# Editing a nanobody against a PepSY-like domain

The target is a beta-lactamase-inhibitor-like PepSY-like domain-containing protein from Cytophagales, possibly a single domain of it.

Target sequence: MKKVVAILSLVLFAGAMQTSYASNSVIATEIQNDELVKITIDELPAPVKETLATPAYQNWSIEEAFYNKTKDHYELSVKNGAESKTLKFGKDGKEIK

Starting nanobody, numbered sequentially along the chain: DVQLQESGGGLVQAGGSLRLSCAASGSNLGKTMVGWWRQAPGKEREFVARIVGGVGPNLADSVKGRFTISIDSAENTLALQMNRLKPEDTAVYYCFASYGGEYWGQGTQVTVSS

Predicted complex (target, then binder):
């Protein structure tokens, strides 16, 4: 989990750019955290949109959609009443576990 | 923020047609998940149709072959064409949009007399 640690640790490197250990810490932090790009629903691949249109997904509303640059897949924060989860999809529209 | 306003409801004889429209402001309907739900007197709200990011449609089995859903990108409106209407289609029809929240219109009444 906690990738949040990376966020705070980064501030620590505002002035520490020359030490290889500090550079390694920053690099390790970036490696541990995925790079997510917020996108609109129309920017999802057509196969993903087709899957979301099927009855299996009809009760989920979409809060946010992201492209995960690190893993080269798509992630959606979805909600059904008080229930929330993240759905992940490849470009082919298949859900990833 | 997204605002949705339905129109086109009314009273119609069984076998007739109506076209519902939903005008949107604050968001591009082609870039969201949009659709229609309905609620009949004394019943739970039920899914009718939707379009996901411009891809679809997905329609409830009870309306397939009779209803058509579409987006007019130039006007930023969502339409529901309802043909061969039956008394059991009587309900308040709600426009729905989802991205960054759930947004609902105020509803428009459709009444189908036998």
């Amino acid at each position: 989990m906690k990738k949040v640690v990376a966020i705070l640790s980064l501030v620590l490197f505002a002035g520490a750019m020359q030490t290889s250990y500090a550079s390694n810490s920053v690099i390790a932090t970036e490696i541990q955290n995925d790079e997510l790009v917020k996108i609109t629903i129309d920017e999802l691949p057509a196969p993903v949109k087709e899957t979301l249109a099927t009855p299996a997904y009809q009760n989920w509303s979409i809060e946010e959609a992201f492209y995960n640059k690190t893993k080269d897949h798509y992630e959606l924060s979805v909600k059904n009443g008080a229930e929330s989860k993240t759905l992940k999809f490849g470009k082919d529209g298949k859900e990833i576990k | 923020d997204v605002q949705l306003q339905e129109s086109g409801g009314g009273l119609v004889q069984a076998g007739g047609s109506l076209r519902l429209s939903c005008a949107a402001s604050g968001s591009n309907l082609g870039k969201t998940m949009v659709g229609w739900w309905r609620q009949a007197p004394g019943k739970e709200r039920e899914f009718v149709a939707r379009i996901v990011g411009g891809v679809g449609p997905n329609l409830a089995d009870s309306v397939k072959g009779r209803f058509t859903i579409s987006i007019d990108s130039a006007e930023n409106t969502l339409a529901l064409q309802m043909n061969r209407l039956k008394p059991e289609d009587t309900a308040v029809y709600y426009c729905f949009a989802s991205y960054g929240g759930e947004y609902w219109g105020q509803g428009t009444q459709v009444t189908v007399s036998s």

All structures and outcomes here come from a structural model and, however plausible, remain unverified by experiment.

## S98→L

Problem: Binder S98, in CDR3, rests on target S61 and hydrogen-bonds to the backbone of target I62. How does leucine fare?

Solution: The candidate comes out far behind in the prediction, with no reliable placement on the target. Leucine is bulkier and lacks a hydroxyl, so it probably suits this strand poorly.

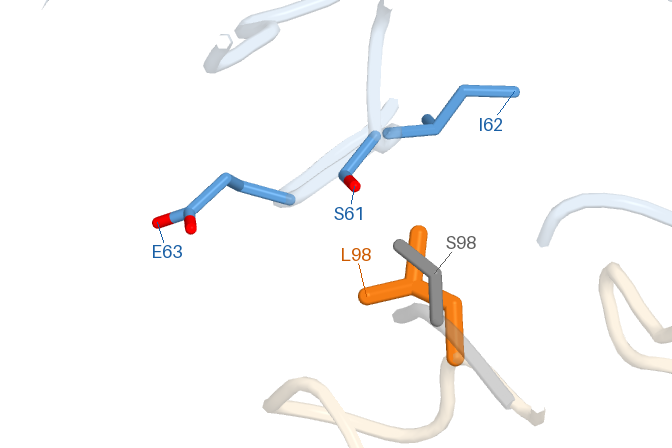
S98→L near target S61, I62 and E63, with the old side chain gray, the new one orange and target residues blue. These views use one predicted model apiece and draw its polar contacts as dashes; a bond that most other predictions lack is treated as absent in the text.

## V55→S and Y99→G

Problem: Binder V55 (CDR2) touches target K49 and E50. Binder Y99 (CDR3) lies against target T40, I41, E63 and E64, hydrogen-bonding to the I39 and I62 backbones. What if both shrink?

Solution: A weaker binder is expected. S55 only grazes target K49, while G99 keeps just the backbone bond to target I62. Lost packing at either position could be responsible.

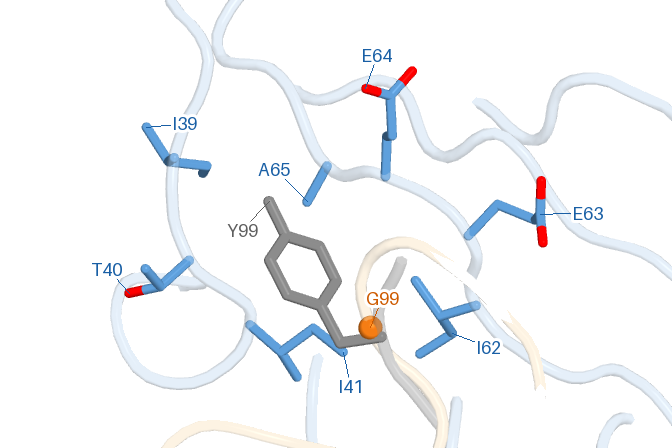
Y99→G near target T40, I41 and E63.

## T32→I and G53→T

Problem: Binder T32 (CDR1) grazes target I41, and the backbone of binder G53 (CDR2) hydrogen-bonds to target K49. What do these branched replacements do?

Solution: The pair falls behind in the prediction, leaving the binding position uncertain. Threonine may strain a loop shaped by glycine, but neither edit is isolated.

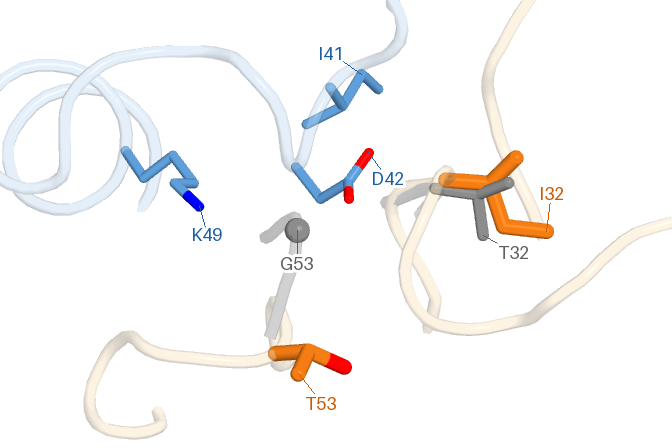
G53→T and T32→I overlaid on the parent pose, near target I41, D42 and K49.

## T32→D

Problem: Binder T32 lightly brushes target I41. What does a negative charge do here?

Solution: The prediction is about level, and the parent sequence stays. D32 brushes the same residue, suggesting a peripheral position, although binder K31 adds a backbone bond to target D42.

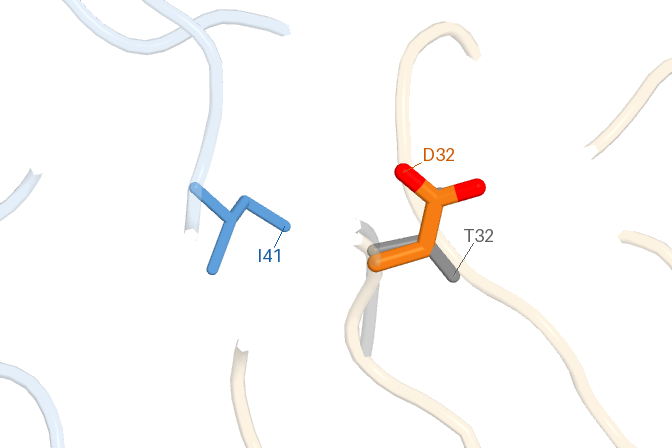
T32→D near target I41.

## T32→I and S98→V

Problem: Binder T32 skims target I41, while binder S98 contacts target S61 and I62. How do hydrophobic replacements fare?

Solution: This candidate is expected to be a much weaker binder, and the model cannot place it reliably. The resemblance to S98→L suggests that position 98 needs serine's size or hydroxyl, though T32→I may contribute.

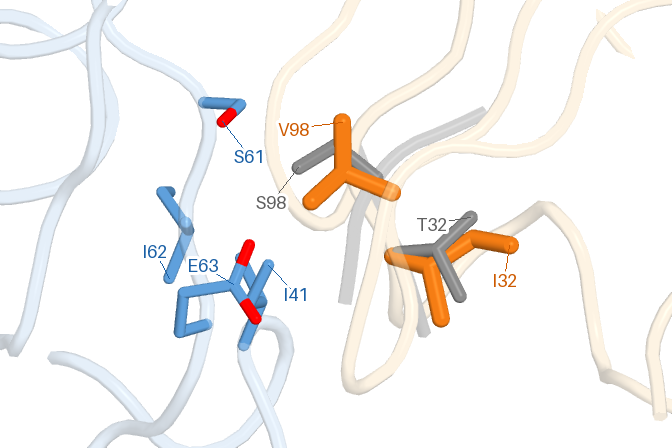
S98→V and T32→I overlaid on the parent pose, near target I41, S61 and I62.

## G30→R and Y99→R

Problem: Binder G30 (CDR1) grazes target D42, and binder Y99 reaches target E63 and E64. What do arginines do near these acids?

Solution: They come out behind in the prediction, without a dependable pose. Nearby opposite charges may not repay the cost of accommodating long, flexible side chains.

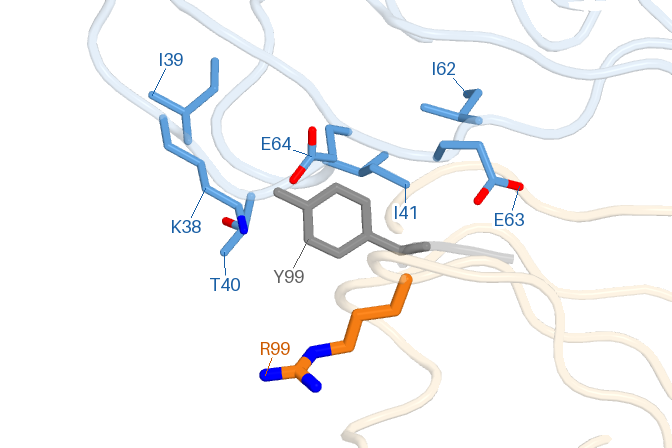
Y99→R near target I41, E63 and E64.

## N58→Q and Y99→G

Problem: Binder N58 (CDR2) touches target A53 and hydrogen-bonds to its backbone, while binder Y99 spans target I39–I41 and I62–E64. How does this pairing compare?

Solution: It comes out ahead in the prediction and becomes the parent sequence. Binder Q58 rests on target A53 and T54, hydrogen-bonding to the T54 backbone and to the target's own Q58. G99 keeps the backbone bond to target I62, and binder F96 meets target S61. Glutamine's longer reach plausibly helps, but neither edit is tested alone.

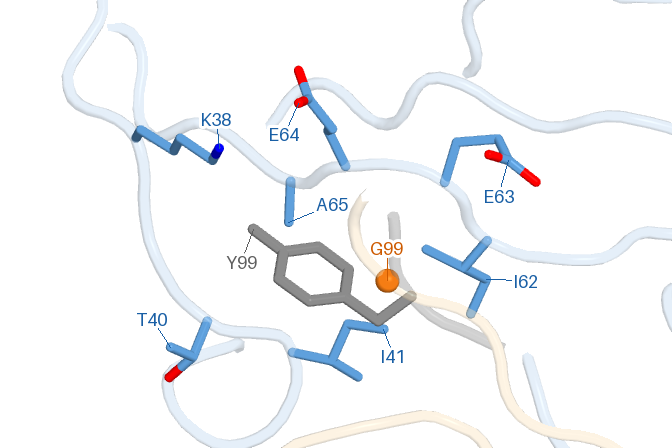
Y99→G near target I41, I62 and E63.

## G56→A

Problem: Binder G56 (CDR2) makes no lasting target contact. What does a methyl group change?

Solution: Expected binding is about the same, so the edit is set aside. A56 meets target K49, but binder G53 loses its bond to that lysine and binder V55 leaves target E50, perhaps cancelling the gain.

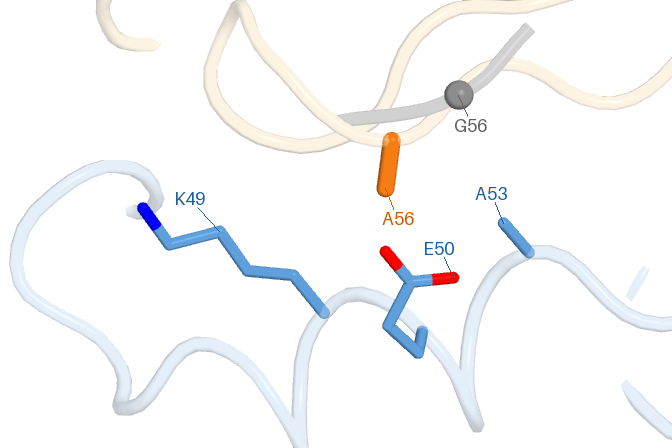
G56→A near target K49, E50 and A53.

## G99→R and G100→H

Problem: Binder G99 and G100 pair backbone to backbone with target I62 and E63, respectively. What happens when they gain side chains?

Solution: The candidate is expected to bind more weakly. H100 keeps its backbone bond and reaches target K38, but R99 loses the bond to target I62 and merely skims E63. Disrupted strand pairing is a likely cause.

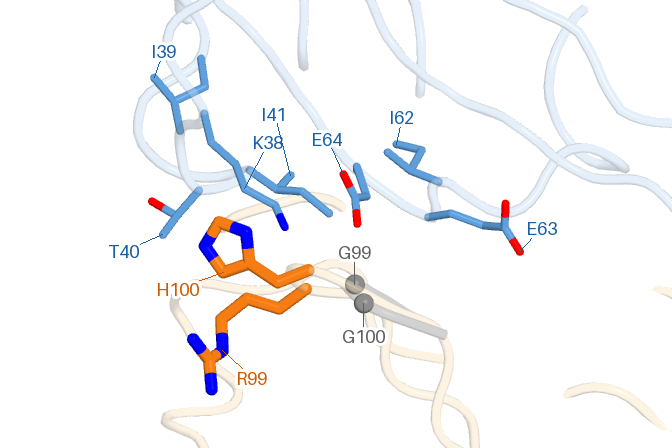
G99→R and G100→H near target K38, I62 and E63.

## Q58→Y and E102→Y

Problem: Binder Q58 hydrogen-bonds to target T54 and Q58. Binder E102 (CDR3) bonds to target S61 but sits near the like-charged E63. How do tyrosines compare?

Solution: The prediction puts them behind. Y102 touches target S61, E63 and K79, but Y58 retains only packing on target A53. Losing glutamine's hydrogen bonds may outweigh the added contact.

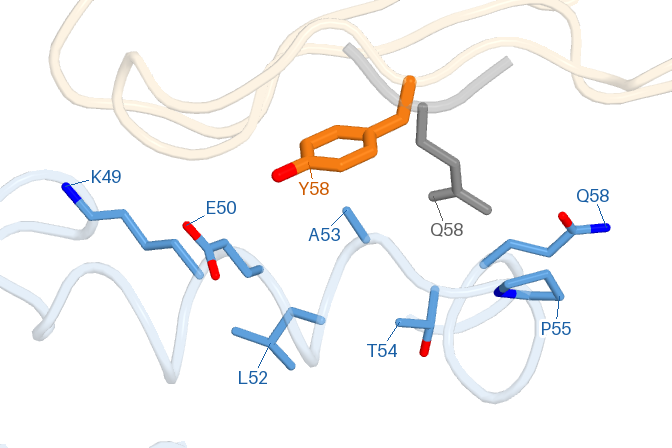
Q58→Y near target A53, T54 and Q58.

## Q58→D and E102→Q

Problem: Binder Q58 bonds to the target loop at T54, and binder E102 to target S61. What if the negative charge moves from 102 to 58?

Solution: Weaker binding is expected. Q102 keeps the bond to target S61 without the charge repulsion, while D58 touches target A53 and T54 without hydrogen-bonding. Aspartate is shorter and has no side-chain donor, which probably matters here.

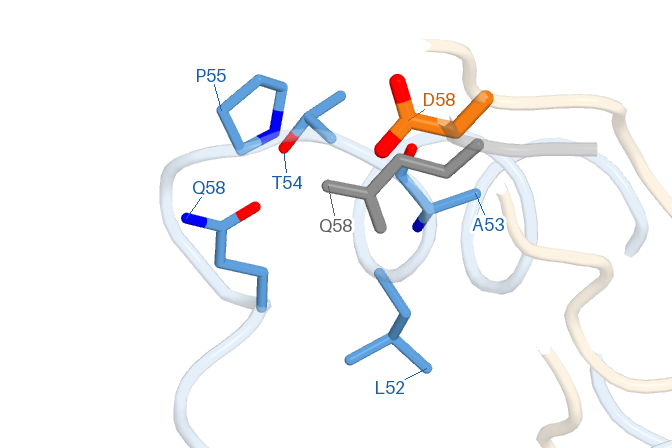
Q58→D near target A53, T54 and Q58.

## R50→F and E102→D

Problem: Binder R50 (CDR2) hydrogen-bonds to the backbones of target L52, Y57 and W60, while binder E102 bonds to target S61. What follows from replacing both?

Solution: The candidate lands far behind in the prediction, with no trustworthy pose. A rigid, nonpolar ring may fit badly against those backbone groups, though shortening the acid could also hurt.

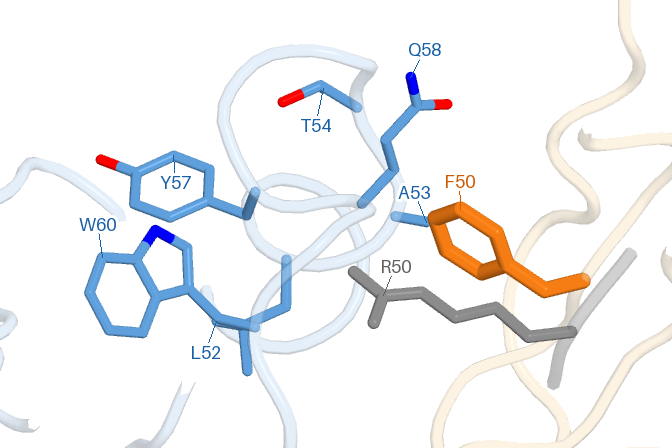
R50→F near target L52, Y57 and W60.

## P57→I

Problem: Binder P57 (CDR2) has no persistent contact with the target. How does isoleucine fare?

Solution: It is expected to be a much stronger binder and becomes the parent sequence. I57 only brushes target A53, and other contacts shift both ways, so they do not explain the gain. Removing proline may let CDR2 settle into a better shape.

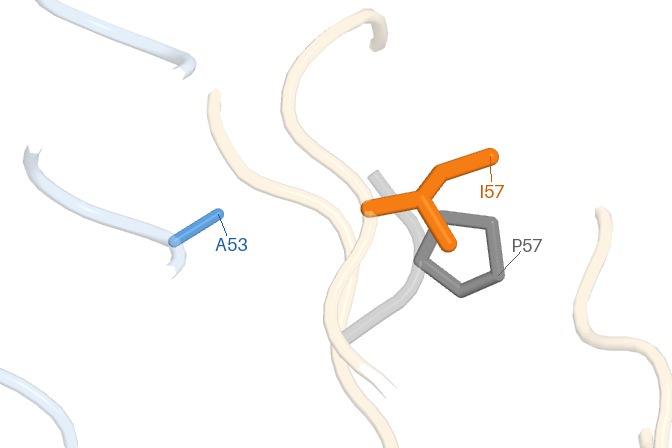
P57→I near target A53.

## R50→N and G56→A

Problem: Binder R50 now bonds to the backbones of target L52, T54 and Y57, and binder G56 grazes target K49, E50 and A53. What does this pair do?

Solution: It comes out ahead in the prediction, and both edits carry forward. N50 gives up those bonds and only skims target A53, while A56 nestles against target K49 and E50. The methyl may fit better beside I57 than it did beside proline.

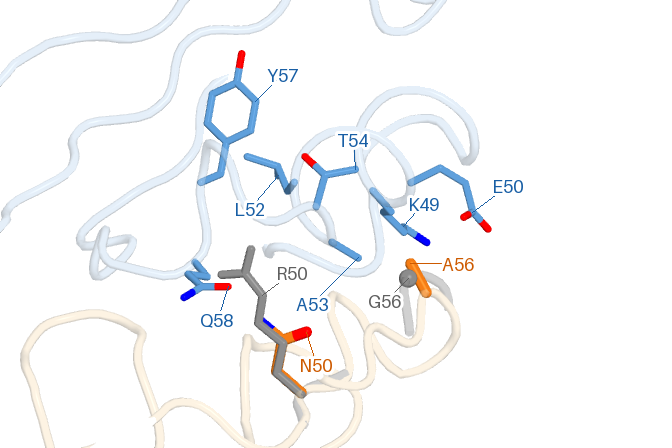
R50→N and G56→A near target K49, E50 and L52.

## A56→L

Problem: Binder A56 lies against target K49 and E50. What does a larger hydrophobic group do?

Solution: A much weaker binder is expected, and its placement is uncertain. The space against this helix probably admits a methyl but little more.

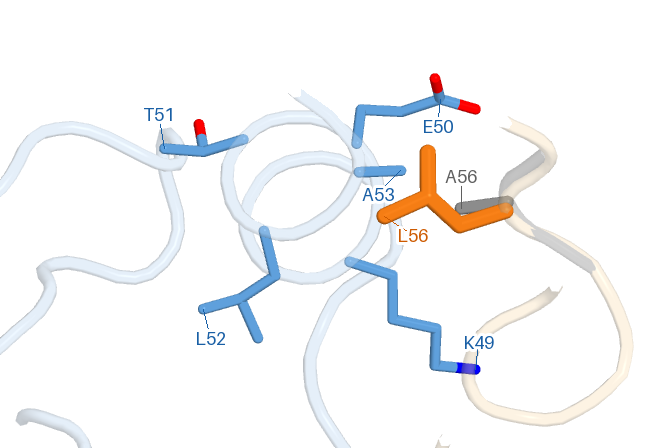
A56→L overlaid on the parent pose, near target K49, E50 and A53.

## N50→R

Problem: Binder N50 makes glancing contact with target A53. What does restoring arginine change?

Solution: The candidate roughly ties in the prediction, and N50 stays. Arginine regains its bonds to the target L52, T54 and Y57 backbones, apparently without net benefit. This points to A56 as the source of the earlier gain.

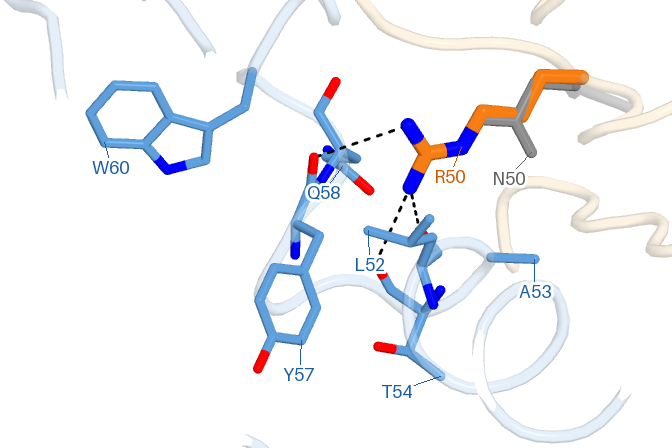
N50→R near target L52, T54 and Y57.

## G99→M and G101→N

Problem: The backbones of binder G99 and G101 hydrogen-bond to target I62 and E63, respectively. How do methionine and asparagine fare?

Solution: They come out behind in the prediction. M99 only grazes target I62, N101 loses lasting contact, and binder K31 loses its backbone bond to target I41. Glycines probably let CDR3 lie closer to the strand.

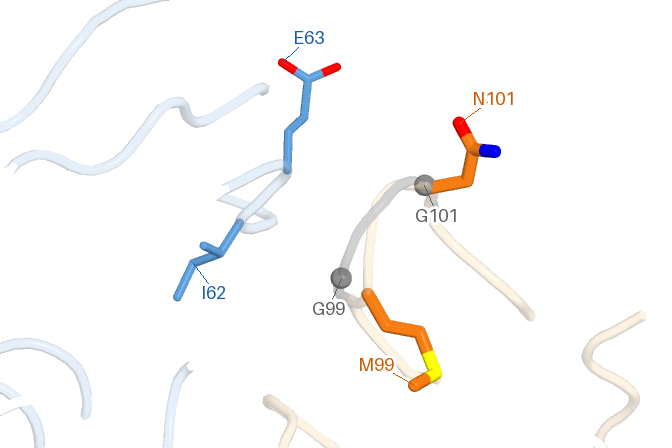
G99→M and G101→N near target I62 and E63.

## G53→S and V55→I

Problem: Binder G53 skims target I41, D42 and K49, and binder V55 rests on that lysine. What does enlarging both slightly do?

Solution: Binding is expected to be far weaker. S53 hydrogen-bonds to target D42 and K49, and I55 still touches K49. However, binder K31's backbone bond moves from target I41 to D42, and binder G101 loses target E63. The added bulk may displace the other loops.

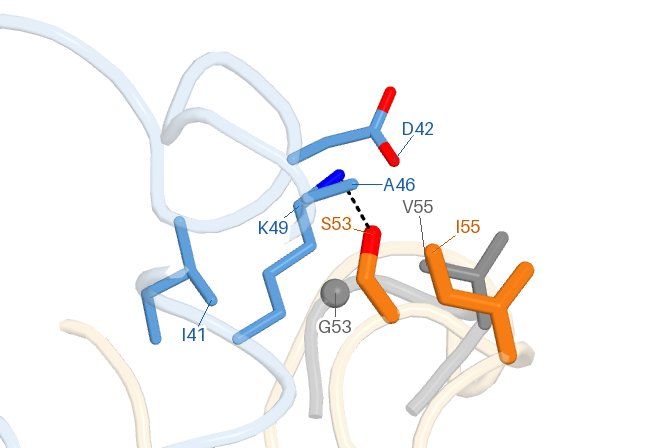
G53→S and V55→I near target I41, D42 and K49.

## What this target wants

The best design carries R50→N, G56→A, P57→I, N58→Q and Y99→G. It comes out far ahead of the start in the prediction, with a confidently modelled interface.

Final sequence: DVQLQESGGGLVQAGGSLRLSCAASGSNLGKTMVGWWRQAPGKEREFVANIVGGVAIQLADSVKGRFTISIDSAENTLALQMNRLKPEDTAVYYCFASGGGEYWGQGTQVTVSS

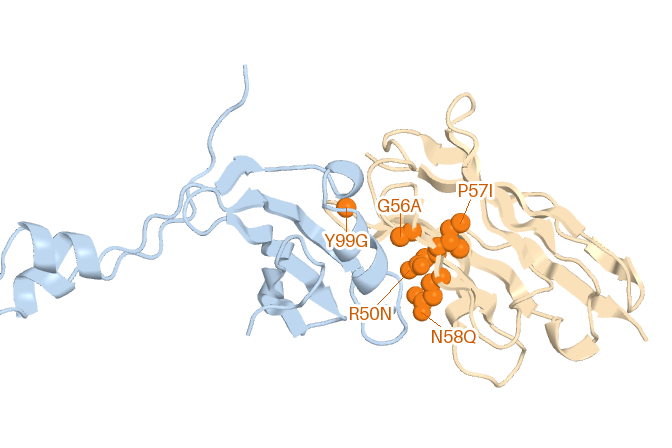
The final complex, with the target pale blue, the binder pale orange and changed side chains as orange spheres.

Along target S61–E63, the predictions favor a close backbone fit: binder S98 supplies a small hydrogen-bonding side chain, G99–G101 bond through their backbones, and M33 and F96 pack alongside. Binder K31 holds target I41 through its backbone.

Against target K49–A53, they favor compact hydrophobic residues at binder V52, V55 and A56, with isoleucine rather than proline at 57. Glutamine suits binder position 58, against target A53–P55, and framework F47 rests on target Q58. Binder position 50 accepts asparagine or arginine.

The predictions disfavor leucine at binder positions 56 and 98. Paired edits also caution against replacing binder G53, adding side chains at 99–101, or putting phenylalanine at 50.